The target is the sulfur transfer complex subunit TusB from Buchnera aphidicola.

Target sequence: MLHILLHSPYKISIKSLLSLSSETDDLVCIQDGVILGIKNNIYFKKIHFFFKIIYFLEDDLYARGLYKFILKSDKIIDYNCFVKLTAKHKKSITW

Starting binder: PSYLEKLTSSQRIVYEAMLNALEKAKENGVIEEAIERLQKHAEKLEGPLAEAIKALIEEIARA

The two are predicted to dock like this:
């Protein structure tokens, strides 16, 4: 299943996100959700263990002036990759 | 617009992310760069999503 984080991790129930996740699930952060991937974000270390791969949409990072603050190890994707990722999974859930 | 009605749920999420990125780019004074990036992505996409994005770009260019 694909999890799509639309909102800042500070504004959602992290407990609910983690309880619905499995090790085979991917997380893609878009819109305000890309804040999860900036250096020293307190929620990233907790969330990272619960997903197979966490992706960050490049255009949302750029639009918010966050691109330079992203962790070098984070998976940054473009819209084309995002479209492919949504097609890869049969089900998605938004946060 | 009729193209929006043809989008799948996944395609609609992508389209809304593009709108949000444009709004934030406008607020941060980088709207021209965001439009250029969106134009590049539209060239790689096909079907109703591609048409919806092209219509969006044309609408912004007229404003």
């Amino acid at each position: 299943m694909l999890h799509i984080l639309l909102h800042s991790p500070y504004k959602i129930s992290i407990k609910s996100l983690l309880s619905l996740s499995s090790e085979t699930d991917d997380l893609v952060c878009i819109q305000d959700g890309v804040i999860l991937g900036i250096k020293n974000n307190i929620y990233f270390k907790k969330i990272h263990f619960f997903f197979k791969i966490i992706y960050f949409l490049e255009d949302d990072l750029y639009a918010r002036g966050l691109y330079k603050f992203i962790l070098k190890s984070d998976k940054i994707i473009d819209y084309n990759c995002f479209v492919k990722l949504t097609a890869k999974h049969k089900k998605s859930i938004t946060w | 617009p009729s193209y929006l009605e043809k989008l799948t749920s996944s395609q609609r999420i992508v389209y809304e992310a593009m709108l949000n990125a444009l709004e934030k780019a406008k607020e941060n004074g980088v709207i021209e760069e965001a439009i250029e990036r969106l134009q590049k992505h539209a060239e790689k996409l096909e079907g109703p999503l591609a048409e919806a994005i092209k219509a969006l770009i044309e609408e912004i260019a007229r404003a």

Every structure and outcome here is a computed prediction, with no affinity measurement behind it.

The first step, N20Q, leaves predicted binding about the same. In the binder's first helix, N20 lies against target Q31 and hydrogen bonds to R64. With the longer glutamine the pose shifts, and the side chain only grazes target S13 and S16. Those original contacts seem dispensable, at least when the binder can move. The starting design remains the incumbent.

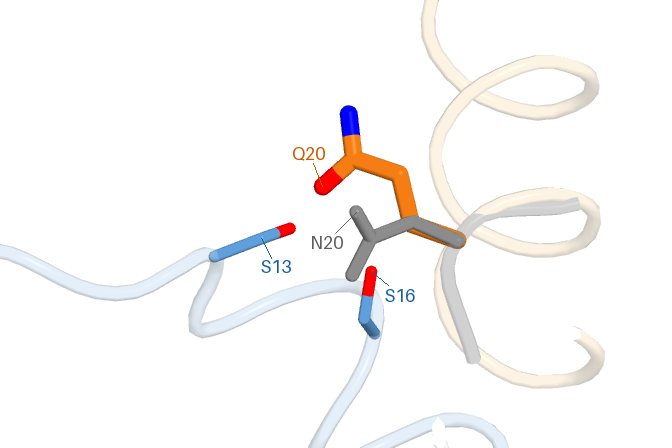
N20Q near target S13 and S16, with the old binder overlaid on the new pose, the old side chain gray, the new one orange and target residues blue. Dashes in these pictures mark polar contacts in a single prediction; the description keeps to bonds found in a majority of the models.

E33Q, in the second helix, outperforms the starting design in silico and becomes the incumbent. Both side chains rest against target Y62, so the contacts don't explain the gain. One possibility is that removing a negative charge helps near the target's acidic E58, D59 and D60.

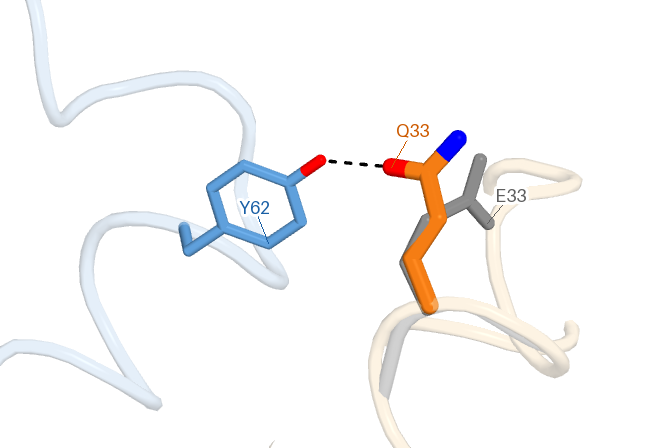
E33Q beside target Y62.

Next, A21F is predicted to weaken binding. The alanine, in the first helix, is just within reach of target D59, D60, A63 and Y79, while phenylalanine presses against D59 and A63. A large nonpolar ring may be awkward beside an aspartate in this version of the binder, and the alanine stays.

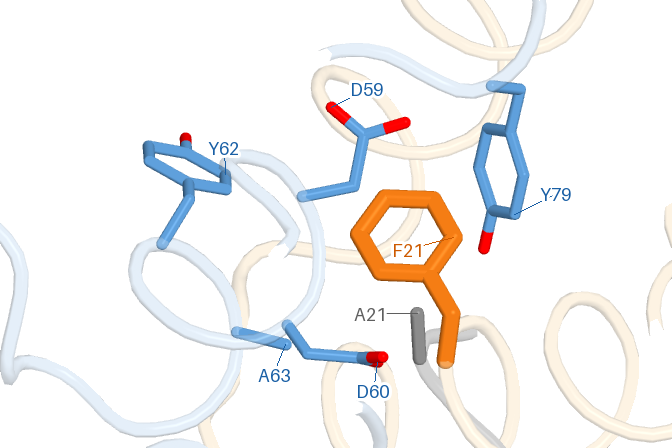
A21F among target D59, D60, Y62, A63 and Y79.

A17K scores far below the incumbent and is dropped. A17 sits one helical turn before position 21, lightly touching target I30, Q31, L57, D60, Y79 and F82. With lysine there, the complex can't be modelled reliably. My inference is that this enclosed, largely hydrophobic spot has no room for a long, charged side chain.

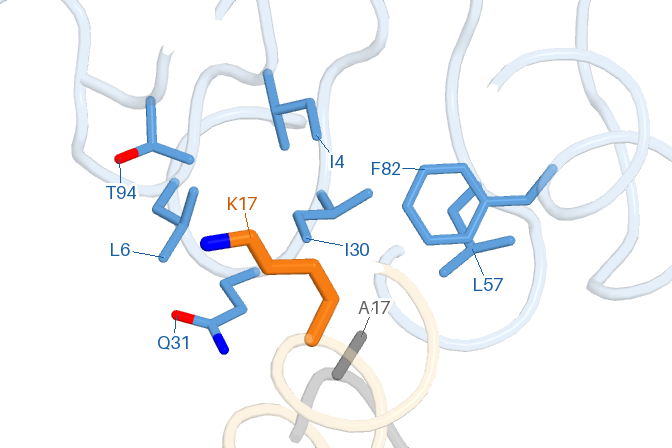
A17K with target I4, L6, I30, Q31, L57, F82 and T94.

S10N makes no real difference to predicted affinity. The serine, early in the first helix, leans on target T86. Asparagine keeps that contact and adds hydrogen bonds to the T86 backbone and to S92. Such bonds may do little more than replace those made with water, and S10 is retained.

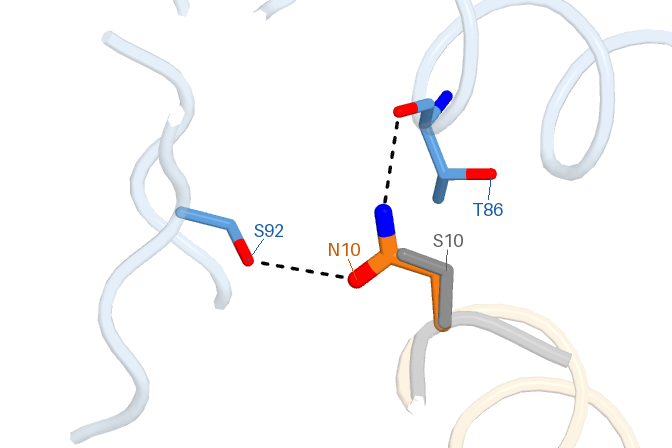
S10N beside target T86 and S92.

The combination of A17S, N20Q, A21F and I53A gives a better predicted binder, and all four are carried forward. Where alanine made only light contact, S17 hydrogen bonds to target Y79, including through the backbone, and binder M18 gains a backbone hydrogen bond to the same tyrosine. Q20 keeps the contact with target Q31 but loses the bond to R64, and F21 again meets D59 and A63. Position 53, in the third helix, makes no lasting contact either way.

Since N20Q alone was neutral and A21F alone was unfavorable, serine is a tempting explanation: it adds a hydroxyl with little bulk. This step doesn't isolate it, though, and the mutations may depend on one another.

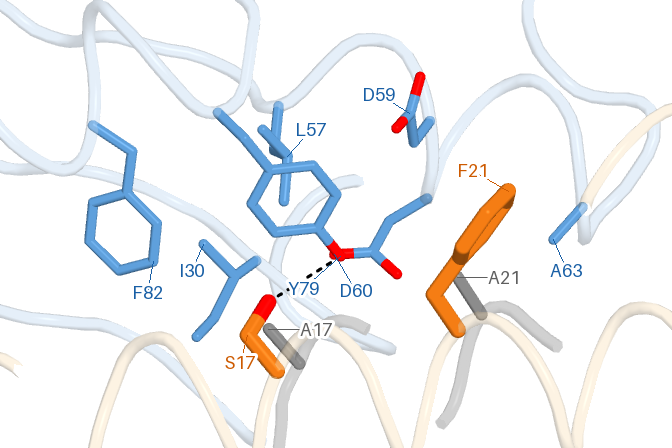
A17S and A21F with target I30, L57, D59, D60, A63, Y79 and F82.

S17W is expected to reduce affinity sharply. The serine's hydrogen bonding to target Y79 is given up, and no dependable pose emerges for the tryptophan variant. Together with the lysine result, this suggests a size limit that applies even without a charge. S17 stays.

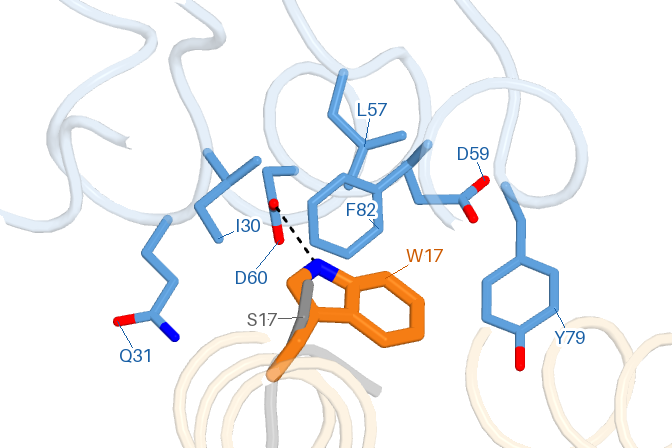
S17W with target I30, Q31, L57, D59, D60, Y79 and F82.

Together, H41A and L45M are predicted to strengthen binding greatly, making this the new incumbent. H41, in the second helix, hydrogen bonds to target D59 and lies against D78 and Y79, whereas alanine only brushes Y79 and N80. In the following loop, M45 keeps the leucine's faint contact with target N80 and V83 and also reaches Y79. Meanwhile, binder S17 now nestles against Y79 as well as hydrogen bonding to it.

Removing the histidine may let that tyrosine settle more snugly against the first helix, although neither mutation is tested alone. Notably, the design improves despite giving up a hydrogen bond.

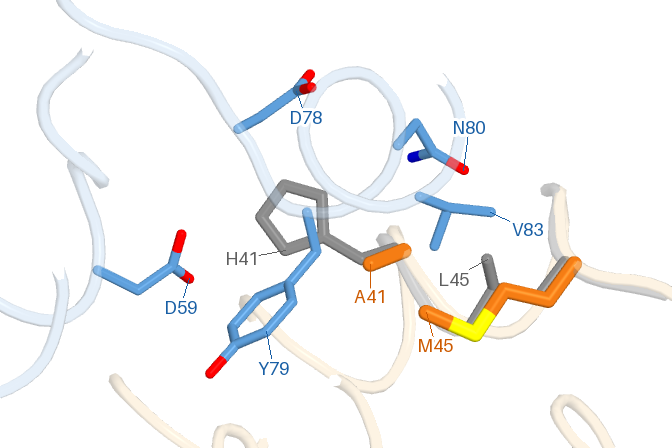
H41A and L45M near target D59, D78, Y79, N80 and V83.

With V30I, the design scores about level with the incumbent. The valine, at the start of the second helix, already contacts target Y62, and isoleucine extends that contact to A63. Either branched hydrophobic residue seems adequate, so V30 remains.

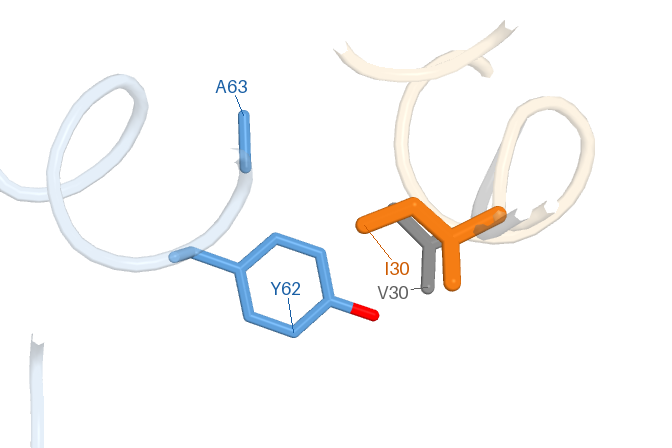
V30I beside target Y62 and A63.

Combining E16L, F21L, Q33E and R37N leaves expected affinity essentially unchanged. Binder position 16 loses its slight contact with target Q31, and L21 lies against D59, D60 and Y79 instead of D59 and A63. E33 no longer holds onto target Y62. N37 gives up the arginine's salt bridge with E58 and its contact with Y62, merely skimming D59. Binder K24 also loses touch with A63.

The contacts don't explain why so many losses cost so little. The mutations may offset one another, but R37's salt bridge is evidently not essential in this combination. None is kept.

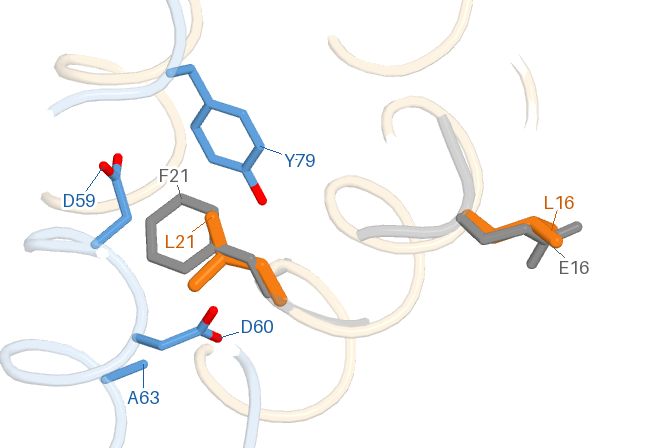
F21L and E16L, with target D59, D60, A63 and Y79.

S10N, tried on the current incumbent, again has no clear effect on predicted binding. Where serine simply touches target T86, asparagine also hydrogen bonds to the backbones of T86 and H89, and to S92. Extra polar contacts here have now failed to help in two backgrounds, and serine stays.

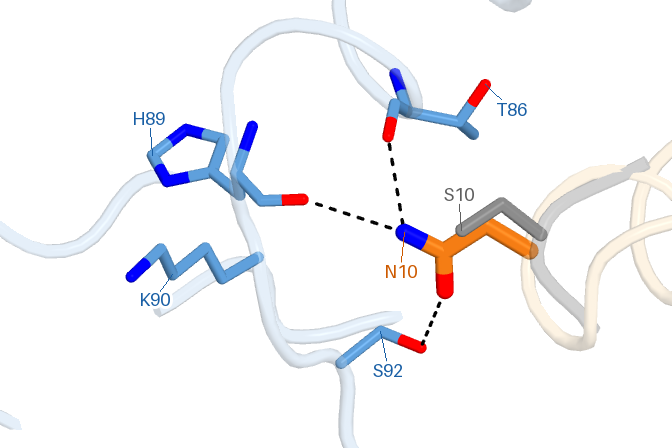
S10N with target T86, H89, K90 and S92.

The pair K24D and R37Y underperforms badly in silico and is discarded. K24, late in the first helix, lies along target A63 and R64. Aspartate forms a salt bridge with R64 but also puts a negative charge close to D60. Y37 rests against target E58 and Y62, without the arginine's salt bridge to E58.

Both mutations make the binder more negative opposite an acidic patch, which could explain the drop. Because R37 was replaced earlier without a net loss, I suspect D24 or the tyrosine's bulk, but this step can't separate them.

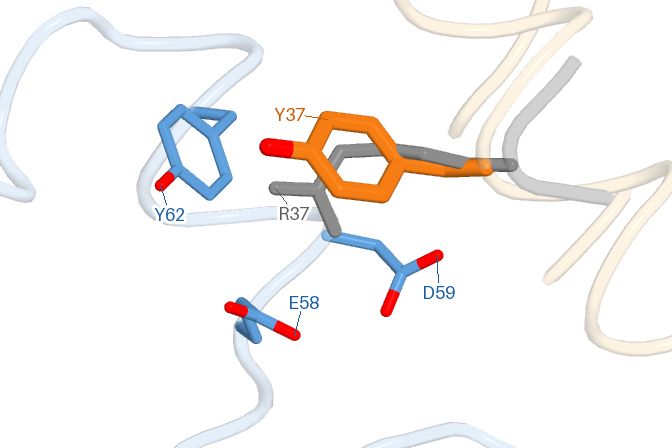
R37Y beside target E58, D59 and Y62.

K44F neither raises nor lowers predicted affinity appreciably. The lysine, at the end of the second helix, lies against target N80, which phenylalanine hardly reaches. The ring apparently finds no hydrophobic surface to bury, and K44 is retained.

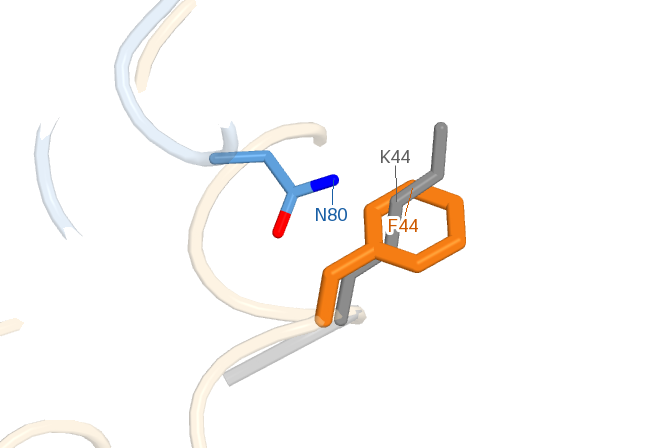
K44F beside target N80.

S17M yields a much poorer predicted binder and is rejected. Methionine contacts target I30, Y79 and F82, which looks like a reasonable hydrophobic match, but the serine's hydrogen bonds to Y79 disappear, as does the backbone bond from binder M18. The neighbors also rearrange. Binder I13 moves from target I4 to F82, S10 gains a hydrogen bond to T86, and K44 trades its packing against N80 for a backbone hydrogen bond. The longer side chain probably pushes the helix out of its close fit.

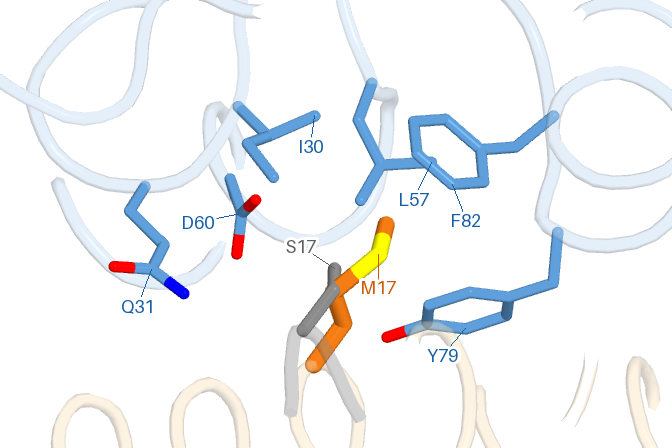
S17M with target I30, Q31, L57, D60, Y79 and F82.

A step combining S17G, F21Y, V30A and R37K scores far below the incumbent, so none of these is kept. No trustworthy pose is found, leaving no new contacts to compare. Glycine removes the hydroxyl that suits target Y79 and can destabilize a helix. Tyrosine enlarges the ring beside target D59 and A63, alanine offers Y62 less surface, and lysine shortens the reach toward E58. Any of these could contribute.

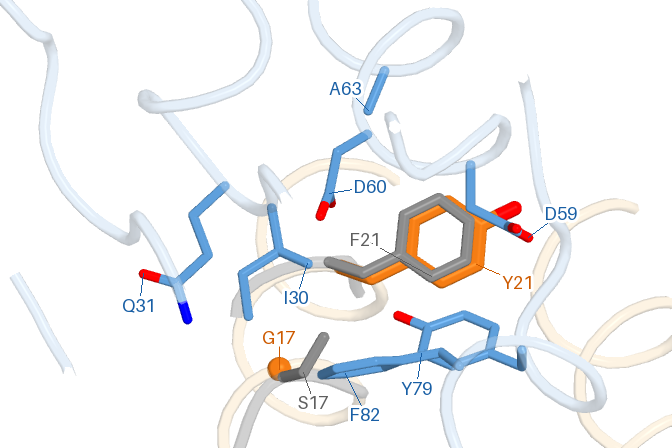
F21Y and S17G with target I30, Q31, D59, D60, A63, Y79 and F82.

P1N is expected to enhance affinity and is adopted. Neither proline nor asparagine at the binder's N-terminus makes a sustained contact with the target, so the interface offers no explanation.

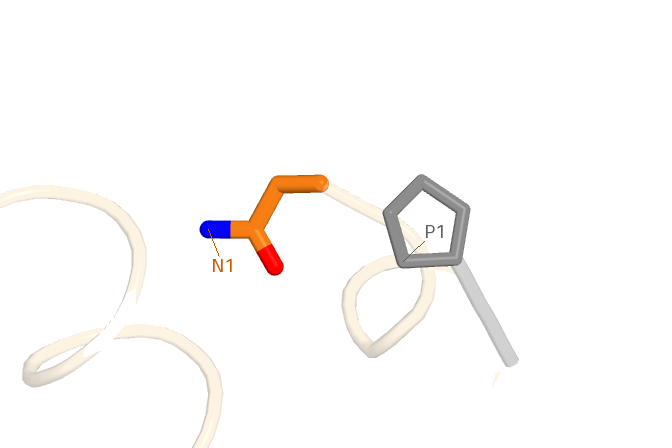
P1N, with the old binder overlaid on the new pose and no target residue close enough to show.

That design is the best overall, carrying P1N, A17S, N20Q, A21F, E33Q, H41A, L45M and I53A. It far outperforms the start in silico, and its interface is modelled with confidence.

Final binder: NSYLEKLTSSQRIVYESMLQFLEKAKENGVIEQAIERLQKAAEKMEGPLAEAAKALIEEIARA

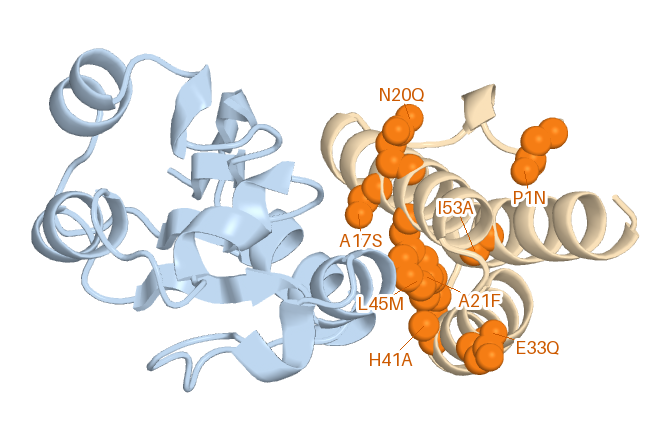
The final complex, with the target pale blue, the binder pale orange and side chains that differ from the start as orange spheres.

For this target, the predictions favor a close fit around its Y79, supplied by binder V14, S17, M18 and L38. Position 17 needs a small side chain, with hydrogen-bonding serine in the best designs; avoid lysine, methionine and tryptophan there. Alanine at 41 with methionine at 45 is favored as a pair. Hydrophobic I13 and V14 cover target I4, F82 and V83, although neither was varied.

Opposite target Y62, the models accept valine or isoleucine at binder position 30 and, in the one isolated comparison, prefer glutamine to glutamate at 33. Binder F21, K24 and N28 meet target A63, though F21 was unfavorable when introduced alone. Near the target's E58, D59 and D60, retaining binder K24 and R37 is the safer choice, and the D24/Y37 pair is one to avoid. Extra hydrogen bonds at position 10 or an aromatic ring at 44 bring no predicted benefit.